Review of a nanobody against bacterial ribosomal protein uS8

The nanobody covered a surface of the bacterial small ribosomal subunit protein uS8 centered on a loop rich in glycine and methionine, flanked by a glutamate and a basic helix. All structures and binding effects were computational predictions, with no experimental measurements behind them.

Target sequence: MVTDPIGDMLIQIKNAYLARKKTVILPHSKMKEYLAKILKAEGYLSDIHVNGEDPKHDLELHLVYNNSEPALTDLKRKSKPGLRVYVGAGSIPMVVGGMGVAILSTSKGIMTGREAKKLKIGGELLCEVW

Starting nanobody: QWQLVESGGGLVQAGGSLRLSCTASGFTLSGNDVGWYRQTAGNEREWVAFIDDDGEIYYADSVKGRFTISRDNAKNTVYLQMNSLKPEDTAVYYCATKATINGVRGPYWGQGTPVTVSS

The two are predicted to dock like this:
């Protein structure tokens, strides 16, 4: 049983990059799909596919390499099921001075820290990626 | 062929001023995040200043009130005006942008410009 599905997804992505894999296949969920879409928009994934048939679907994630170097340097899981982390709009971290990304779960959905700050809302700090 | 080139570094006495430039060619800086960073030998790069795609500006505490970041879209350039310089500001200064160039999302880094502040 996975007690932290988001943490598990992030670790699998990090491990896949360390192993220089082209793809990662995970059990699908809407939460994972939303997070993957943000990672794609921020340049850490090249493509996302939802595969399979009812009742089980897979989330297929394609990794990004620039001149054979991974697009991802590292990531940090922040909020966990056993220890939630919340930040206000003024406390959203700047990851690597703005060159990385913080990802939040907010009342308006999952979004980047930059977007949340522009909307002047806070939320649960899910992870930092760079 | 794109480039991101820093210039304006040099030797200056403490209390003096320098203006660094970060100029892009082969892509447009306007509408993209741009930051200034600095690095001394044997240390990690330290963030200095940041201007986002909407023009919102942020500074590290160590430079607030002394450094000013600005953008000149007509020249495709971002500046770092450094006033009241201290020996502790001695470093190689880099600019970076989070842009998409030929379908590849950044960050993209310049080569750096050295700044030496003598006491």
């Amino acid at each position: 049983m996975v007690t932290d599905p988001i943490g598990d997804m992030l670790i699998q992505i990090k491990n896949a990059y360390l192993a220089r894999k082209k793809t990662v296949i995970l059990p699908h969920s809407k939460m994972k799909e939303y997070l993957a879409k943000i990672l794609k928009a921020e340049g850490y994934l090249s493509d996302i596919h939802v595969n399979g048939e009812d009742p089980k679907h897979d989330l297929e994630l394609h990794l990004v390499y620039n001149n054979s170097e991974p697009a991802l340097t590292d990531l940090k899981r922040k909020s966990k099921p056993g220890l939630r982390v919340y930040v206000g709009a003024g406390s959203i971290p700047m990851v690597v001075g703005g060159m990385g990304v913080a990802i939040l779960s907010t009342s308006k959905g999952i979004m980047t820290g930059r977007e949340a700050k522009k909307l002047k809302i806070g939320g649960e700090l899910l992870c930092e990626v760079w | 062929q794109w480039q991101l080139v820093e210039s304006g570094g040099g030797l200056v006495q403490a209390g003096g001023s320098l203006r660094l430039s970060c100029t892009a060619s082969g892509f447009t800086l306007s509408g993209n995040d741009v930051g200034w960073y600095r690095q001394t030998a044997g240390n990690e790069r330290e963030w200095v200043a940041f201007i986002d795609d909407d023009g919102e500006i942020y500074y590290a505490d160590s430079v607030k009130g002394r450094f000013t970041i600005s953008r000149d879209n007509a020249k495709n350039t971002v500046y770092l005006q450094m006033n009241s310089l201290k020996p502790e500001d001695t470093a190689v200064y880099y600019c970076a942008t989070k842009a998409t160039i030929n379908g590849v999302r950044g960050p993209y880094w310049g080569q750096g410009t050295p700044v030496t502040v003598s006491s």

Numbering runs sequentially along each chain, not by an antibody scheme. Initially, binder Y37, W47 and F50 lay against the target loop from M94 to M99. Binder D33 paired with target R114, binder D53 and D54 with target K118, and binder K98 with target E42. Each mutant was made from, and compared with, the best design at that point, called the baseline.

Mutant 1. For the binder carrying F to L at position 50 and K to M at position 98, predicted association was strongly disfavored. F50 in CDR2 had rested against target M94, G98, M99 and R114, while K98 in CDR3 had bonded to target E42 and the M99 backbone. No reliable pose emerged, so the lost ring and lost charge both remained plausible causes.

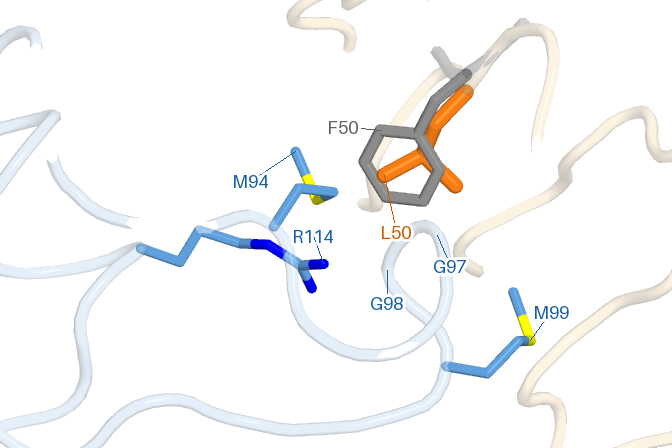
F to L at binder position 50 beside target M94, G97, G98, M99 and R114, with the old side chain gray, the new one orange and target residues blue. These views use one predicted model apiece and draw its polar contacts as dashes; the description keeps to bonds found in a majority of the models.

Mutant 2. D to Q at position 52 and P to Y at position 107 sent predicted binding sharply down. D52 in CDR2 had only grazed target R114 and K118, and P107 in CDR3 had sat against target M99. Tyrosine may have been too bulky there, but the complex could not be modelled with confidence.

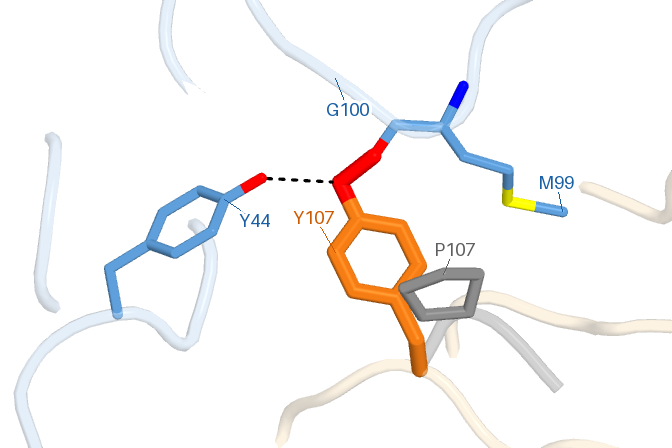
P to Y at binder position 107, with target Y44, M99 and G100.

Mutant 3. The changes were K to R at position 98 and V to R at position 104, and the computed verdict was stabilizing for binding. R98 kept lysine's contacts and added a hydrogen bond to the target E42 backbone, as suits a guanidinium group with several donors. R104, also in CDR3, only skimmed target V64 and N66, where valine had packed against N66, so R98 seemed the likelier contributor. Both changes entered the baseline.

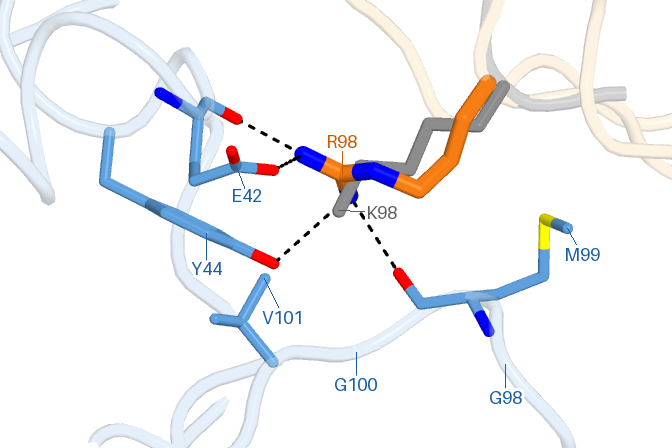
K to R at binder position 98, with target E42, Y44 and G98 through V101.

Mutant 4. With G to D at position 55 and R to I at position 104, the binder's hold was predicted to tighten. I104 restored packing against target N66, perhaps because a branched side chain settles there more readily than flexible arginine. Position 55 in CDR2 made no lasting target contact before or after. Both changes were kept, although binder R98 lost its hydrogen bond to the target M99 backbone.

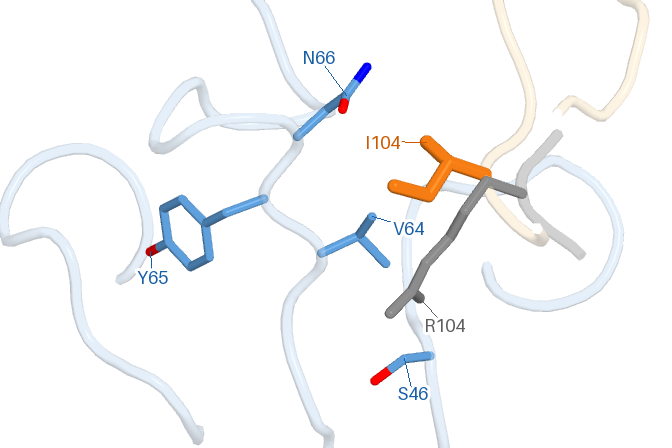
R to I at binder position 104, with target S46, V64, Y65 and N66.

Mutant 5. For the binder with D to L at position 54 and A to V at position 96, modelled association was heavily disfavored. Leucine removed a CDR2 carboxylate that had paired with target K118, and valine added bulk where A96 in CDR3 had met target M99. Either could have hurt, and there was no trustworthy pose to inspect.

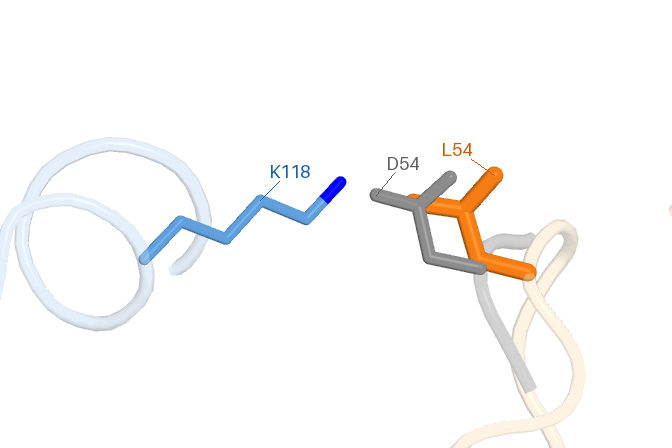
D to L at binder position 54, with target K118.

Mutant 6. D to Y at position 52 and R to L at position 98 put predicted binding far below the baseline. L98 still touched target M99 but could not replace the salt bridge and backbone hydrogen bond to target E42. Y52 leaned on target R114, which traded binder D33 for D54 and E56. The new ion pairs apparently did not make up for the losses.

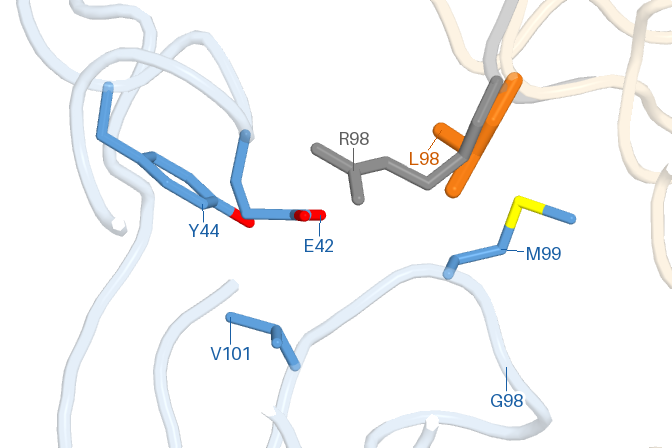
R to L at binder position 98, with target E42, Y44, G98, M99 and V101.

Mutant 7. D to N at both positions 33 and 52 was computed to be strongly destabilizing for binding. N33 in CDR1 lost the salt bridge to target R114, though N52 packed against that arginine. Binder D54 switched from target K118 to R114. Because asparagine is close to aspartate in shape, lost charge was the likely cause.

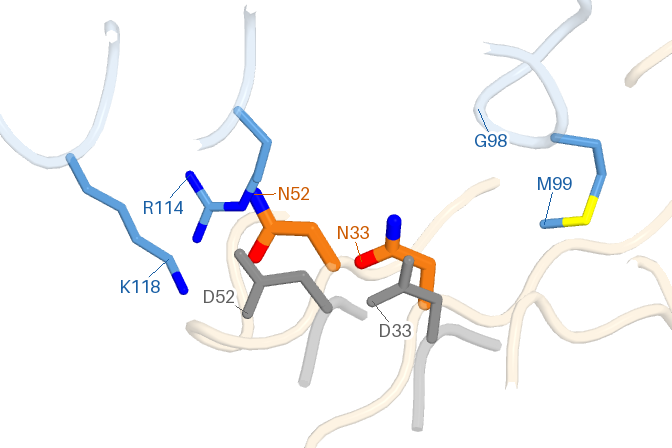
D to N at binder positions 33 and 52, with target G98, M99, R114 and K118.

Mutant 8. With R to Y at position 105 and Y to A at position 108, both in CDR3, the hold was expected to loosen greatly. R105 had paired with target E42 and bonded to the target A41 backbone, despite the like charge of target R114 nearby. Tyrosine only brushed that patch, and A108 gave up a faint contact with target N66. Packing was also lost at binder Y37, I104 and P107, suggesting a wider disturbance.

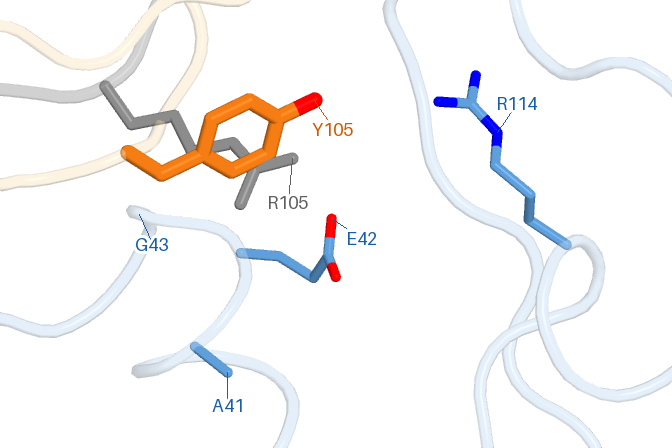
R to Y at binder position 105, with target A41, E42, G43 and R114.

Mutant 9. For the binder carrying D to N at position 52 and Y to N at position 58, predicted association was disfavored. Y58 in CDR2 had lain against target M94 and K117, whereas N58 hardly reached M94 and N52 had no stable partner. The binder shifted, separating its Y37 from target G97 and its W47 from target M94. The ring may have helped seat it.

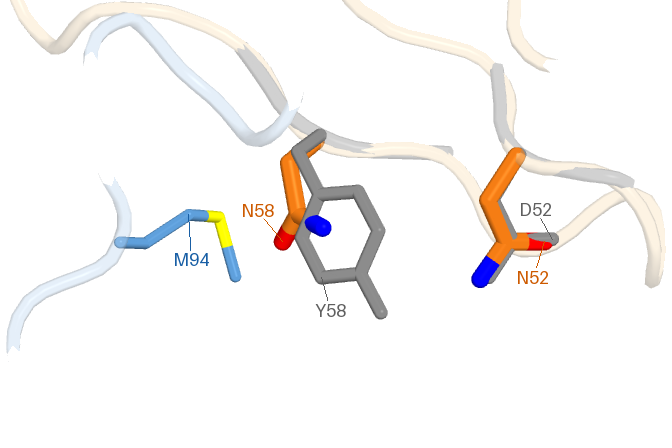
Y to N at binder position 58 and D to N at position 52, with target M94 and the old binder overlaid on the new pose.

Mutant 10. D to N at position 33 and D to S at position 52 brought predicted binding down. S52 hydrogen-bonded to target R114, and binder D54 and E56 also paired with it, but the salt bridges from binder D33 to R114 and from D54 to target K118 were gone. As in mutant 7, neighboring acids seemed unable to substitute for the original arrangement.

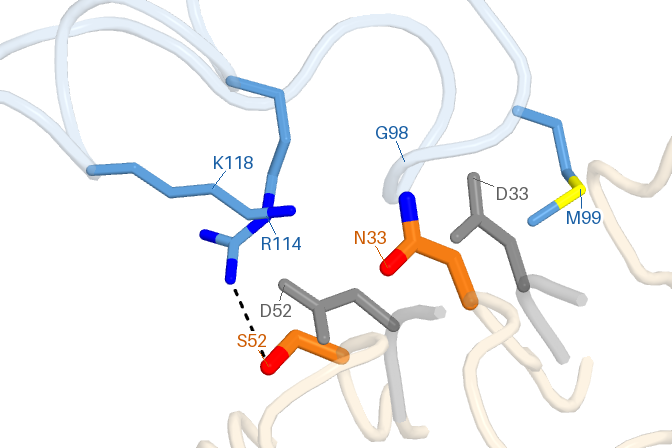
D to N at binder position 33 and D to S at position 52, with target G98, M99, R114 and K118.

Mutant 11. The changes were Y to T at position 58 and I to V at position 104, and the computed verdict was destabilizing for binding. T58 lost target K117 and scarcely met M94, while V104 made only glancing contact with target N66. Both shorter side chains appeared to lack reach, though their effects were not separated.

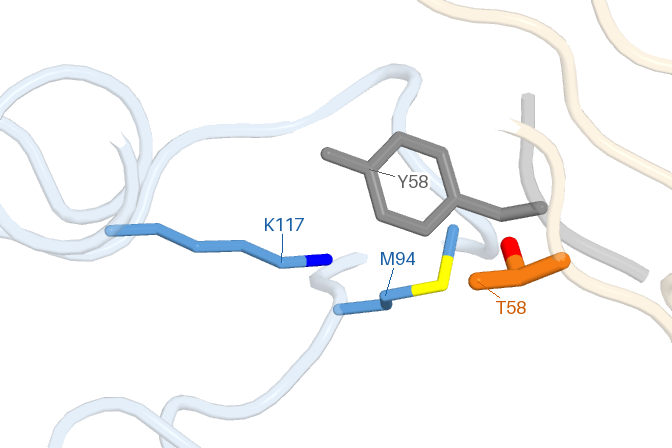
Y to T at binder position 58, with target M94 and K117.

Mutant 12. Given F to T at position 50 and P to F at position 107, the hold was predicted to loosen greatly. T50 exchanged packing across target M94, G98 and M99 for a hydrogen bond to the target G97 backbone. F107 still met target M99, but binder Y37 and I104 lost packing. Poorer coverage of the loop, crowding at 107, or both could have been responsible.

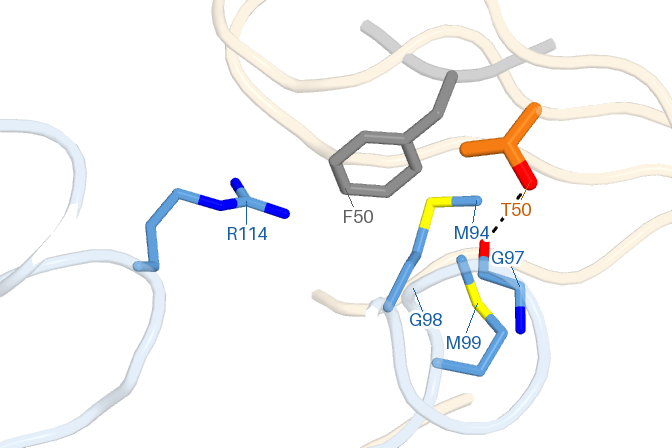
F to T at binder position 50, with target M94, G97, G98, M99 and R114.

Mutant 13. For the binder with T to Y at position 97 and I to Y at position 104, modelled association was strongly disfavored. T97 in CDR3 had lightly touched target M99, and I104 had rested on target N66. The large rings may have disrupted CDR3, but the pose was too uncertain to tell.

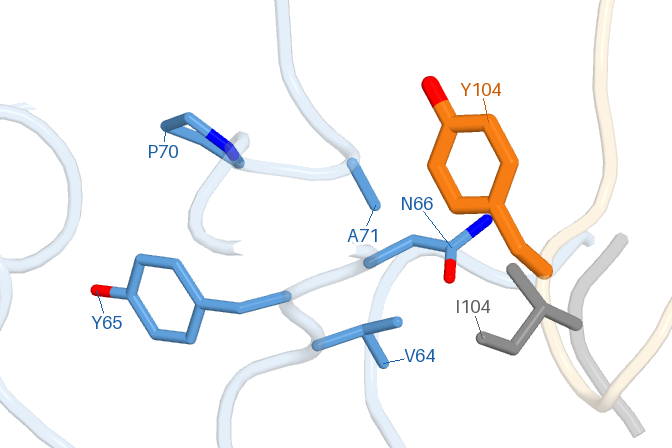
I to Y at binder position 104, with target V64, Y65, N66, P70 and A71.

Mutant 14. N to R at position 102 and P to A at position 107 moved predicted binding up. Position 102 in CDR3 had no persistent target contact in either form, and A107 kept proline's contact with target M99. Binder R98 regained its bond to the M99 backbone, while binder F50 lost packing on target M99 and I104 on target N66. Removing proline may have let CDR3 relax, but these mixed contacts did not clearly explain the gain. Both changes were carried forward.

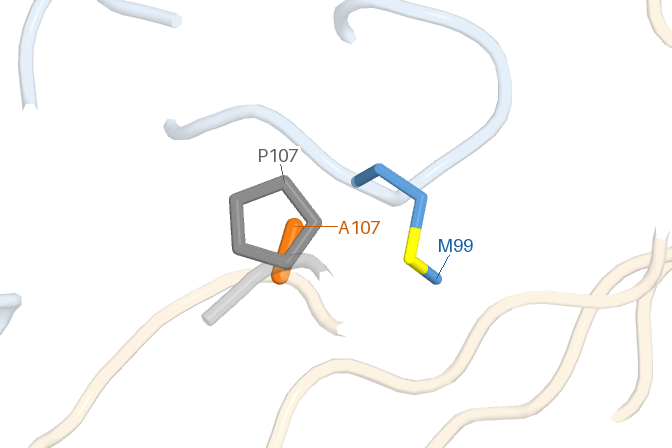
P to A at binder position 107, with target M99.

Mutant 15. E to D at position 56 and A to V at position 107 were together computed to destabilize binding. D56 in CDR2 preserved the salt bridge to target K117, and V107 still touched target M99. That methionine regained binder F50 but lost framework W109, hinting that valine rearranged the packing, although a cost from the shorter acid could not be excluded.

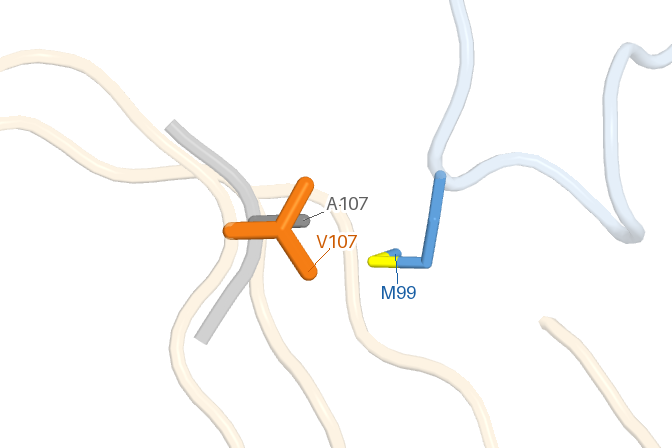
A to V at binder position 107, with target M99.

Mutant 14 was the best design overall, with a confidently modelled interface and far better predicted binding than the start. It carried G to D at position 55, K to R at position 98, N to R at position 102, V to I at position 104 and P to A at position 107.

Final sequence: QWQLVESGGGLVQAGGSLRLSCTASGFTLSGNDVGWYRQTAGNEREWVAFIDDDDEIYYADSVKGRFTISRDNAKNTVYLQMNSLKPEDTAVYYCATRATIRGIRGAYWGQGTPVTVSS

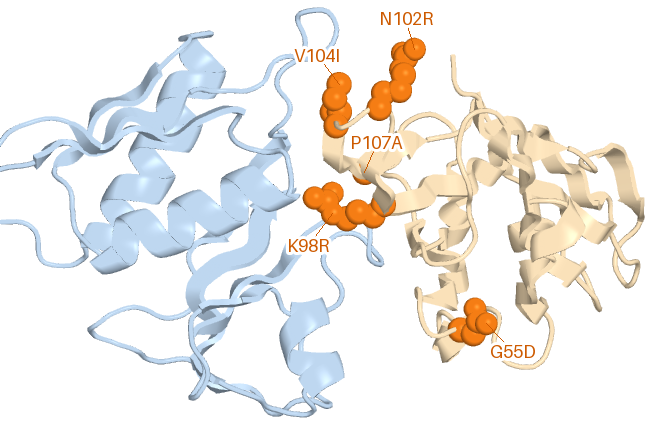
The final complex, with the target pale blue, the binder pale orange and side chains that differ from the start as orange spheres.

The predictions favored aromatic binder residues at 37, 47, 50 and 58 over the target's M94 to M99 loop, with alanines at 96 and 107 and binder W109 around target M99. They favored arginines at binder 98 and 105 facing target E42, and acids facing the basic helix: binder D33 and D52 for target R114, D53 for K118, and E56 for K117. Isoleucine suited binder position 104, though its packing did not persist. Because changes came in pairs, these preferences remained inferences. The predictions argued against neutralizing those charges, removing the rings at 50 and 58, or adding bulk beside target M99.